Q: Which surface does this nanobody cover on small, acid-soluble spore protein I from Paenibacillaceae?

The target, possibly one domain of the protein: MNITLREAIIQRVTDKNDDELTGIIEDSVGGAEQVLPGLGVLFEIIWQHSEKSAQSQMVTALKEHLA

The starting binder: QVQLVESGGGLVQAGGSLRLSCAASGNVFSIYNAGWYRQTPGSQRELVATIGGILYFRAGNTNYVDSVKGRFTISGDNAKNTVYLQMSSLKPEDTAVYYCNLEAFPSPYERLQDYWGQGTQVTVSS

A: It covers the N-terminal tail and a helical face where hydrophobic target residues such as L5, I9 and I24 lie among charged ones such as R12 and D27. Numbering is sequential along each chain, not by an antibody scheme. All structures and binding outcomes here are computed, not measured.

Q: Binder Y56 in CDR2 rests on target D27, while R111 in CDR3 touches target I3 and hydrogen-bonds to the N2 backbone. True or false: a variant with Y to K at position 56 and R to E at 111 would outperform the parent, meaning the best design so far.

A: False, it is predicted to underperform. No reliable pose emerges, so contacts cannot explain why.

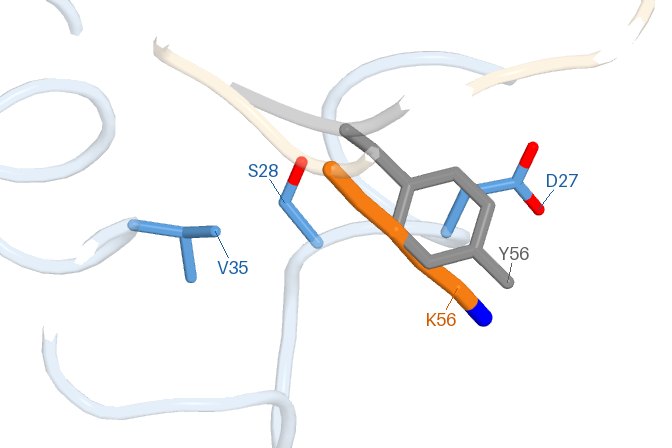
Y to K at position 56, with the old side chain gray, the new one orange, and target D27, S28 and V35 blue. Throughout, dashed lines are the polar contacts of just the one model drawn; the text counts only contacts that most of the models share.

Q: Binder I54 meets target L5, I9 and R12, and P108 grazes target L5. With I to R at position 54, P to I at 108 and again Y to K at 56, would one anticipate weaker binding?

A: Yes, far weaker binding is predicted, with no dependable pose. Arginine may be unwelcome among hydrophobic residues and beside another arginine.

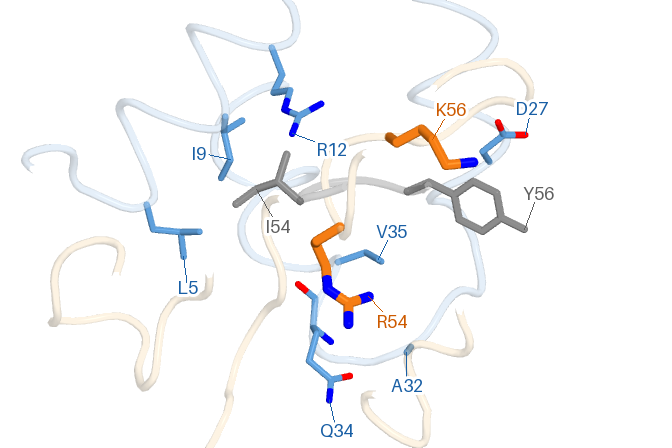
I to R at position 54 and Y to K at 56, with target I9, R12 and D27.

Q: Binder Y32 in CDR1 touches target M1, I3, A8 and R12 and hydrogen-bonds to Q11; G52 skims target R12. True or false: Y to F at position 32 with G to A at 52 would boost affinity.

A: False; predicted affinity stays about level, and the parent stays. F32 keeps the packing and A52 still skims R12. The Q11 bond disappears, as does binder L55's contact with target I24, suggesting neither is essential here.

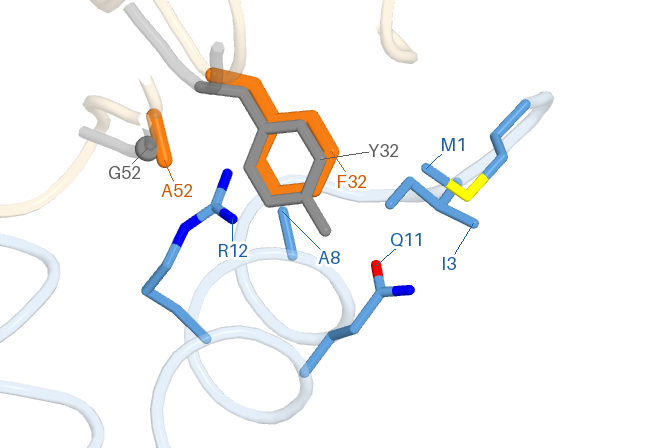
Y to F at position 32 and G to A at 52, with target Q11 and R12.

Q: Binder F29 lies against target L5 and P37, L55 against target I24 and G38, and Y56 against target D27. Is a variant with F to G at position 29, L to K at 55 and Y to I at 56 tighter or looser?

A: Much looser, by prediction. Its placement is uncertain, but removing a ring and charging a hydrophobic position plausibly costs packing.

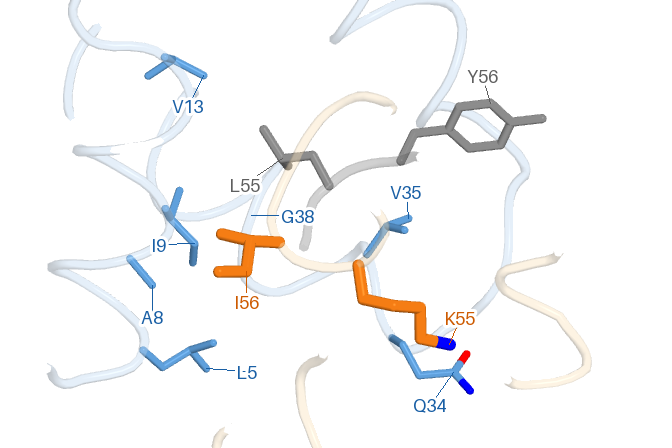
L to K at position 55 and Y to I at 56, overlaid on the parent's pose, with target I9, V35 and G38.

Q: Binder F105 covers target T4, L5 and A8, near R111's hold on the tail. Tell me plainly whether F to L at position 105 with R to G at 111 helps or harms.

A: It harms predicted binding greatly, leaving no trustworthy pose. The smaller residues may loosen CDR3's grip.

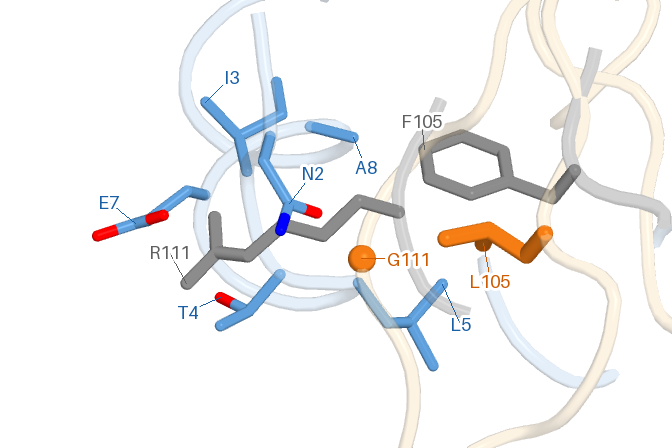
F to L at position 105 and R to G at 111, with target N2, I3, L5 and A8.

Q: Take those rings on target P37, R12 and D27. What do F to L at position 29, Y to A at 32 and Y to V at 56 do to the complex?

A: They are predicted to weaken it sharply. The geometry is unresolved, though lost aromatic surface is a plausible cause.

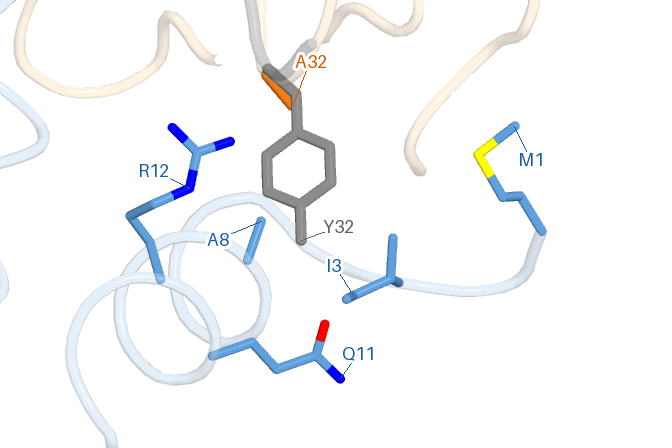
Y to A at position 32, with target I3, A8 and R12.

Q: Binder Y32 and G52 adjoin target R12, and L55 touches target I24 and G38. True or false: Y to L at position 32, G to P at 52 and L to A at 55 would beat the parent.

A: False, the variant is expected to bind less well. Without a credible pose, reduced packing or strain from proline remains conjecture.

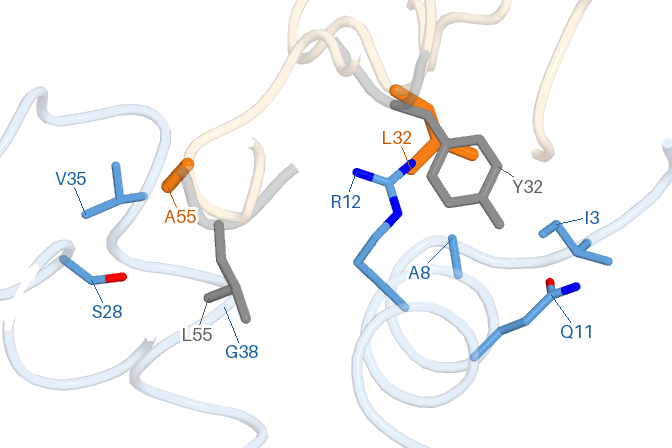
Y to L at position 32 and L to A at 55, with target A8, R12 and G38.

Q: At those same CDR2 sites, would one anticipate weaker binding from G to W at position 52 and L to F at 55?

A: No; better binding is predicted, and this becomes the parent. W52 lies against target R12, while F55 reaches target I9, R12, V13, I24, G38 and L42. The rings probably fill space left empty before, though their contributions cannot be separated.

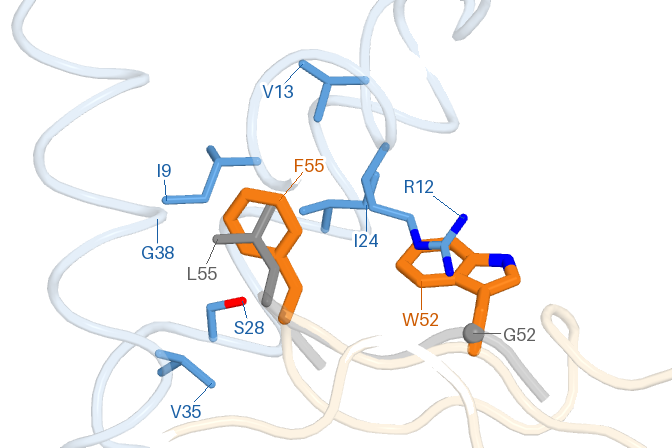
G to W at position 52 and L to F at 55, with target I9, R12, V13 and I24.

Q: Binder S30 brushes target Q34, and F57 has no lasting contact. True or false: S to I at position 30 with F to Y at 57 would boost affinity.

A: True, predicted affinity rises, and both substitutions carry forward. I30 meets target L5 and P37, Y57 meets target E20, G23 and I24, and W52 adds target K16 and I24. Broader coverage apparently outweighs losses elsewhere, including binder I54's contact with R12.

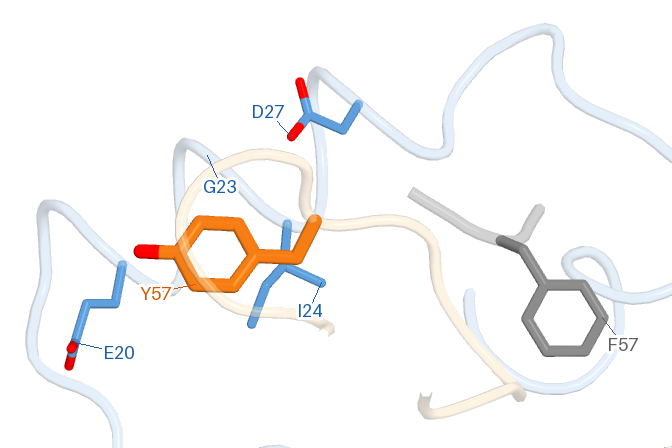
F to Y at position 57, with the old binder overlaid on the new pose beside target E20, G23 and I24.

Q: Binder Y56 now spans target D27, S28, G31 and V35, while R111 still holds target N2 and I3. With Y to I at position 56 and R to F at 111, is the variant tighter or looser?

A: Far looser, as modelled. I56 shifts to target R12 and G38, F111 touches the tail without the hydrogen bond, and W52 loses target K16 and I24. Either substitution could be unsettling the fit.

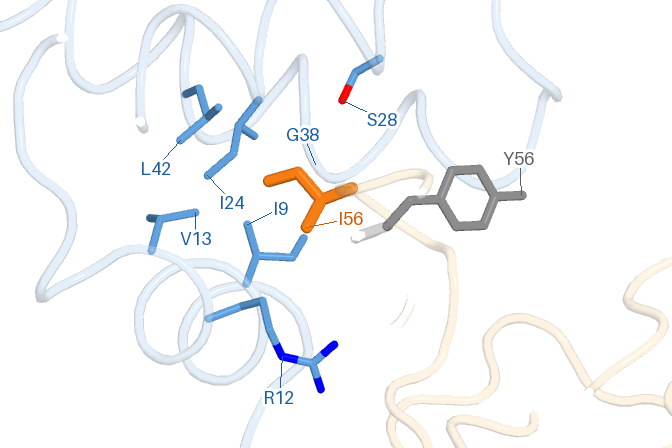
Y to I at position 56, with the old binder overlaid on the new pose beside target R12, S28 and G38.

Q: Binder I54 touches target I9, and F55 occupies the patch around target V13 and L42. Does I to V at position 54 with F to Y at 55 help or harm?

A: It harms predicted binding badly. V54 only grazes target V35, and Y55 retains only target I24. A hydroxyl is probably costly to bury there, although the shorter valine may contribute.

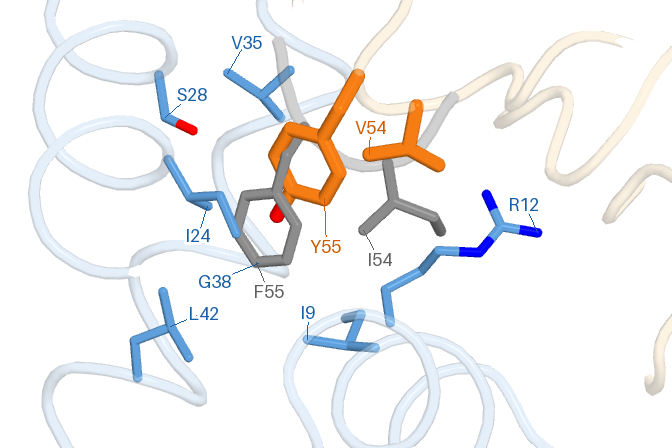
I to V at position 54 and F to Y at 55, with target I9, I24, V35 and L42.

Q: Binder Y32 contacts target M1, A8 and R12; Y57, target E20, G23 and I24; and F105, target T4, L5 and A8. What do Y to W at position 32, Y to H at 57 and F to W at 105 do to the complex?

A: They weaken it greatly in the prediction. No pose is convincing, so crowding by the tryptophans is only a guess.

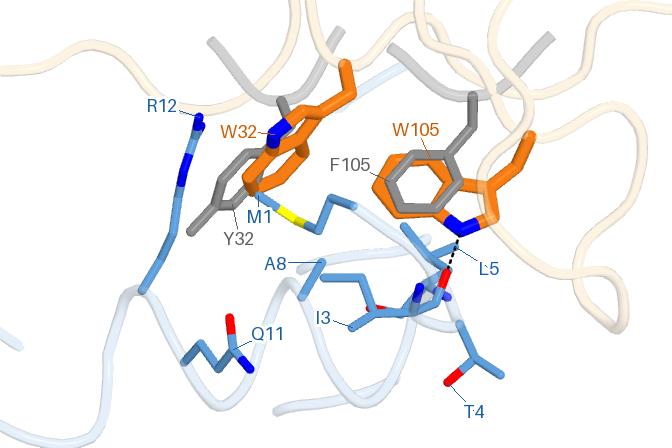
Y to W at position 32 and F to W at 105, with target L5, A8 and R12.

Q: Binder F55 fills the hydrophobic patch, and Y56 reaches from target D27 to V35. True or false: F to I at position 55 with Y to D at 56 would outperform the parent.

A: False, it is predicted to fall far short. I55 keeps only target R12, I24 and G38, and D56 sits against target D27. Lost packing and like-charge repulsion are both plausible.

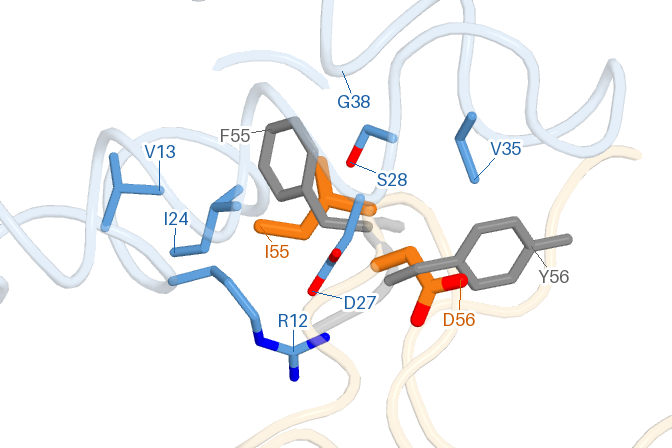
F to I at position 55 and Y to D at 56, with target V13, I24 and D27.

Q: Binder G53 skims target R12, E103 skims target M1, and Y56 sits as before. Would one anticipate weaker binding from G to S at position 53, Y to L at 56 and E to S at 103?

A: Yes, weaker binding is expected. S53 makes a backbone hydrogen bond with R12, but L56 misses target G31 and S103 has no stable contact. Leucine may replace the ring only partly.

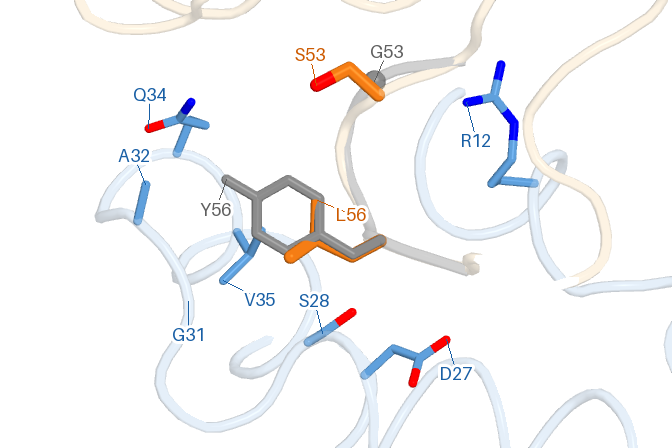
G to S at position 53 and Y to L at 56, with target R12, D27 and G31.

Q: Binder Y57 lies along target E20, G23 and I24, and R111 bonds to target N2. True or false: Y to D at position 57 with R to Y at 111 would boost affinity.

A: False; computed affinity drops steeply. D57 retains only I24, and Y111 touches the tail without that bond. Repulsion between aspartate and target E20 may add to the loss.

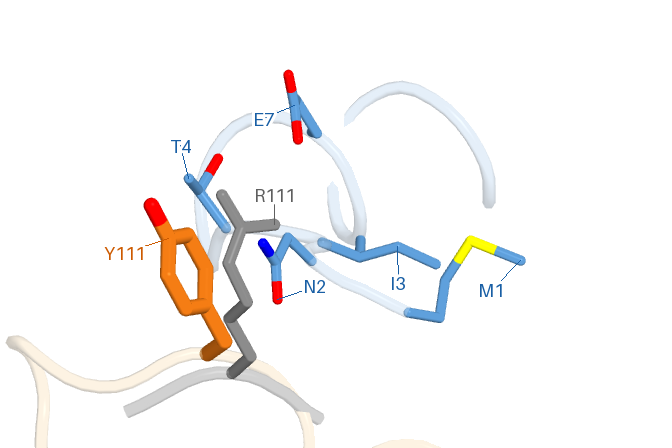
R to Y at position 111, with target N2, I3 and T4.

Q: Binder I54 touches target I9, while V28 and D114 make no persistent contact. With V to I at position 28, I to L at 54 and D to N at 114, is binding tighter or looser?

A: Tighter, by prediction, making this the parent. L54 touches target A8 and I9, and binder I30 gains target Q34. Improved packing could explain it, but I28 and N114, still without steady contacts, might act indirectly.

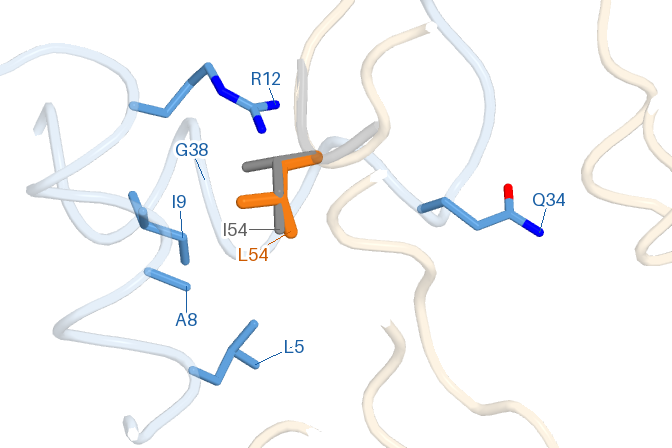
I to L at position 54, with target A8, I9 and Q34.

Q: Binder W52 covers target R12, K16 and I24, beside F55 in its patch. Does W to E at position 52 with F to L at 55 help or harm?

A: It harms predicted binding severely. E52 forms a salt bridge with R12, but L55 reaches only target I24 and G38. The charge pair seemingly cannot repay the lost aromatic packing.

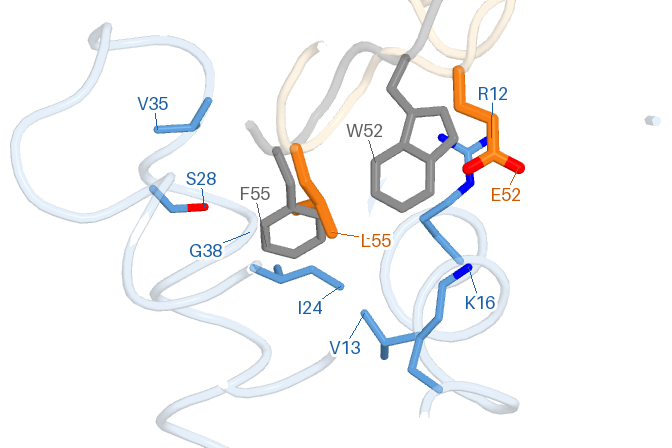
W to E at position 52 and F to L at 55, with target R12, K16 and I24.

Q: Binder Y32 meets target A8 and R12, Y57 meets target E20, G23 and I24, and A59 brushes target D27. What do Y to F at position 32, Y to F at 57 and A to I at 59 do to the complex?

A: They are predicted to weaken it greatly. F32 keeps its contacts, but neither F57 nor I59 engages steadily, and binder G53 and Y56 lose backbone hydrogen bonds. Since F32 appears tolerated earlier, suspicion falls on position 57's missing hydroxyl or the bulkier I59.

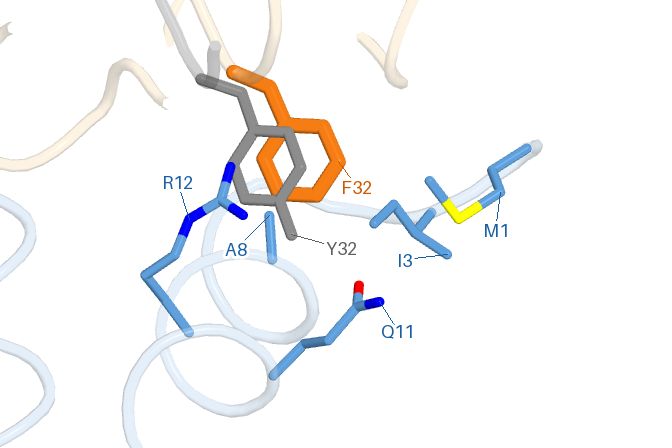
Y to F at position 32, with target A8, Q11 and R12.

Q: Which design is best overall?

A: The one carrying I28, I30, W52, L54, F55, Y57 and N114, predicted to bind far better than the start.

Its sequence: QVQLVESGGGLVQAGGSLRLSCAASGNIFIIYNAGWYRQTPGSQRELVATIWGLFYYRAGNTNYVDSVKGRFTISGDNAKNTVYLQMSSLKPEDTAVYYCNLEAFPSPYERLQNYWGQGTQVTVSS

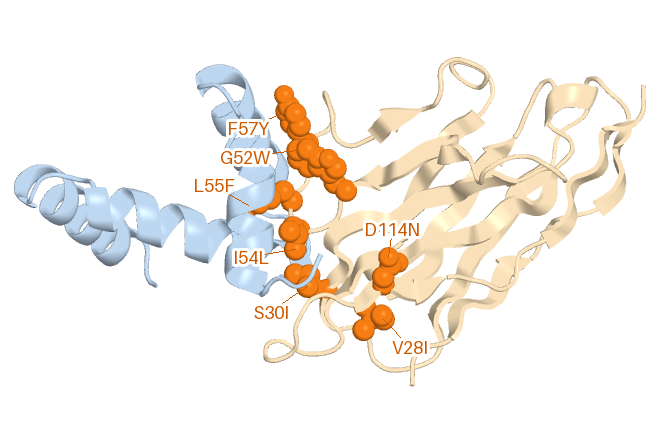
The whole final complex, with the target pale blue, the binder pale orange and side chains that differ from the start as orange spheres.

Q: What does this target want from a binder?

A: The predictions favor an aromatic CDR2: tryptophan at 52 over target R12, phenylalanine at 55 among target I9, V13 and L42, and tyrosines at 56 and 57 along target D27 and E20 respectively. Binder R58 adds a salt bridge to D27, and aliphatic side chains suit positions 30 and 54. Binder Y32 and N33 hold target R12, while F105, R111 and L112 secure the target's N-terminal end through packing and hydrogen bonds to its backbone.

They disfavor charge at 54, a smaller or more polar residue at 55, and replacing Y56, Y57, F105 or R111. Because every variant combines substitutions, these preferences for individual positions remain inferences.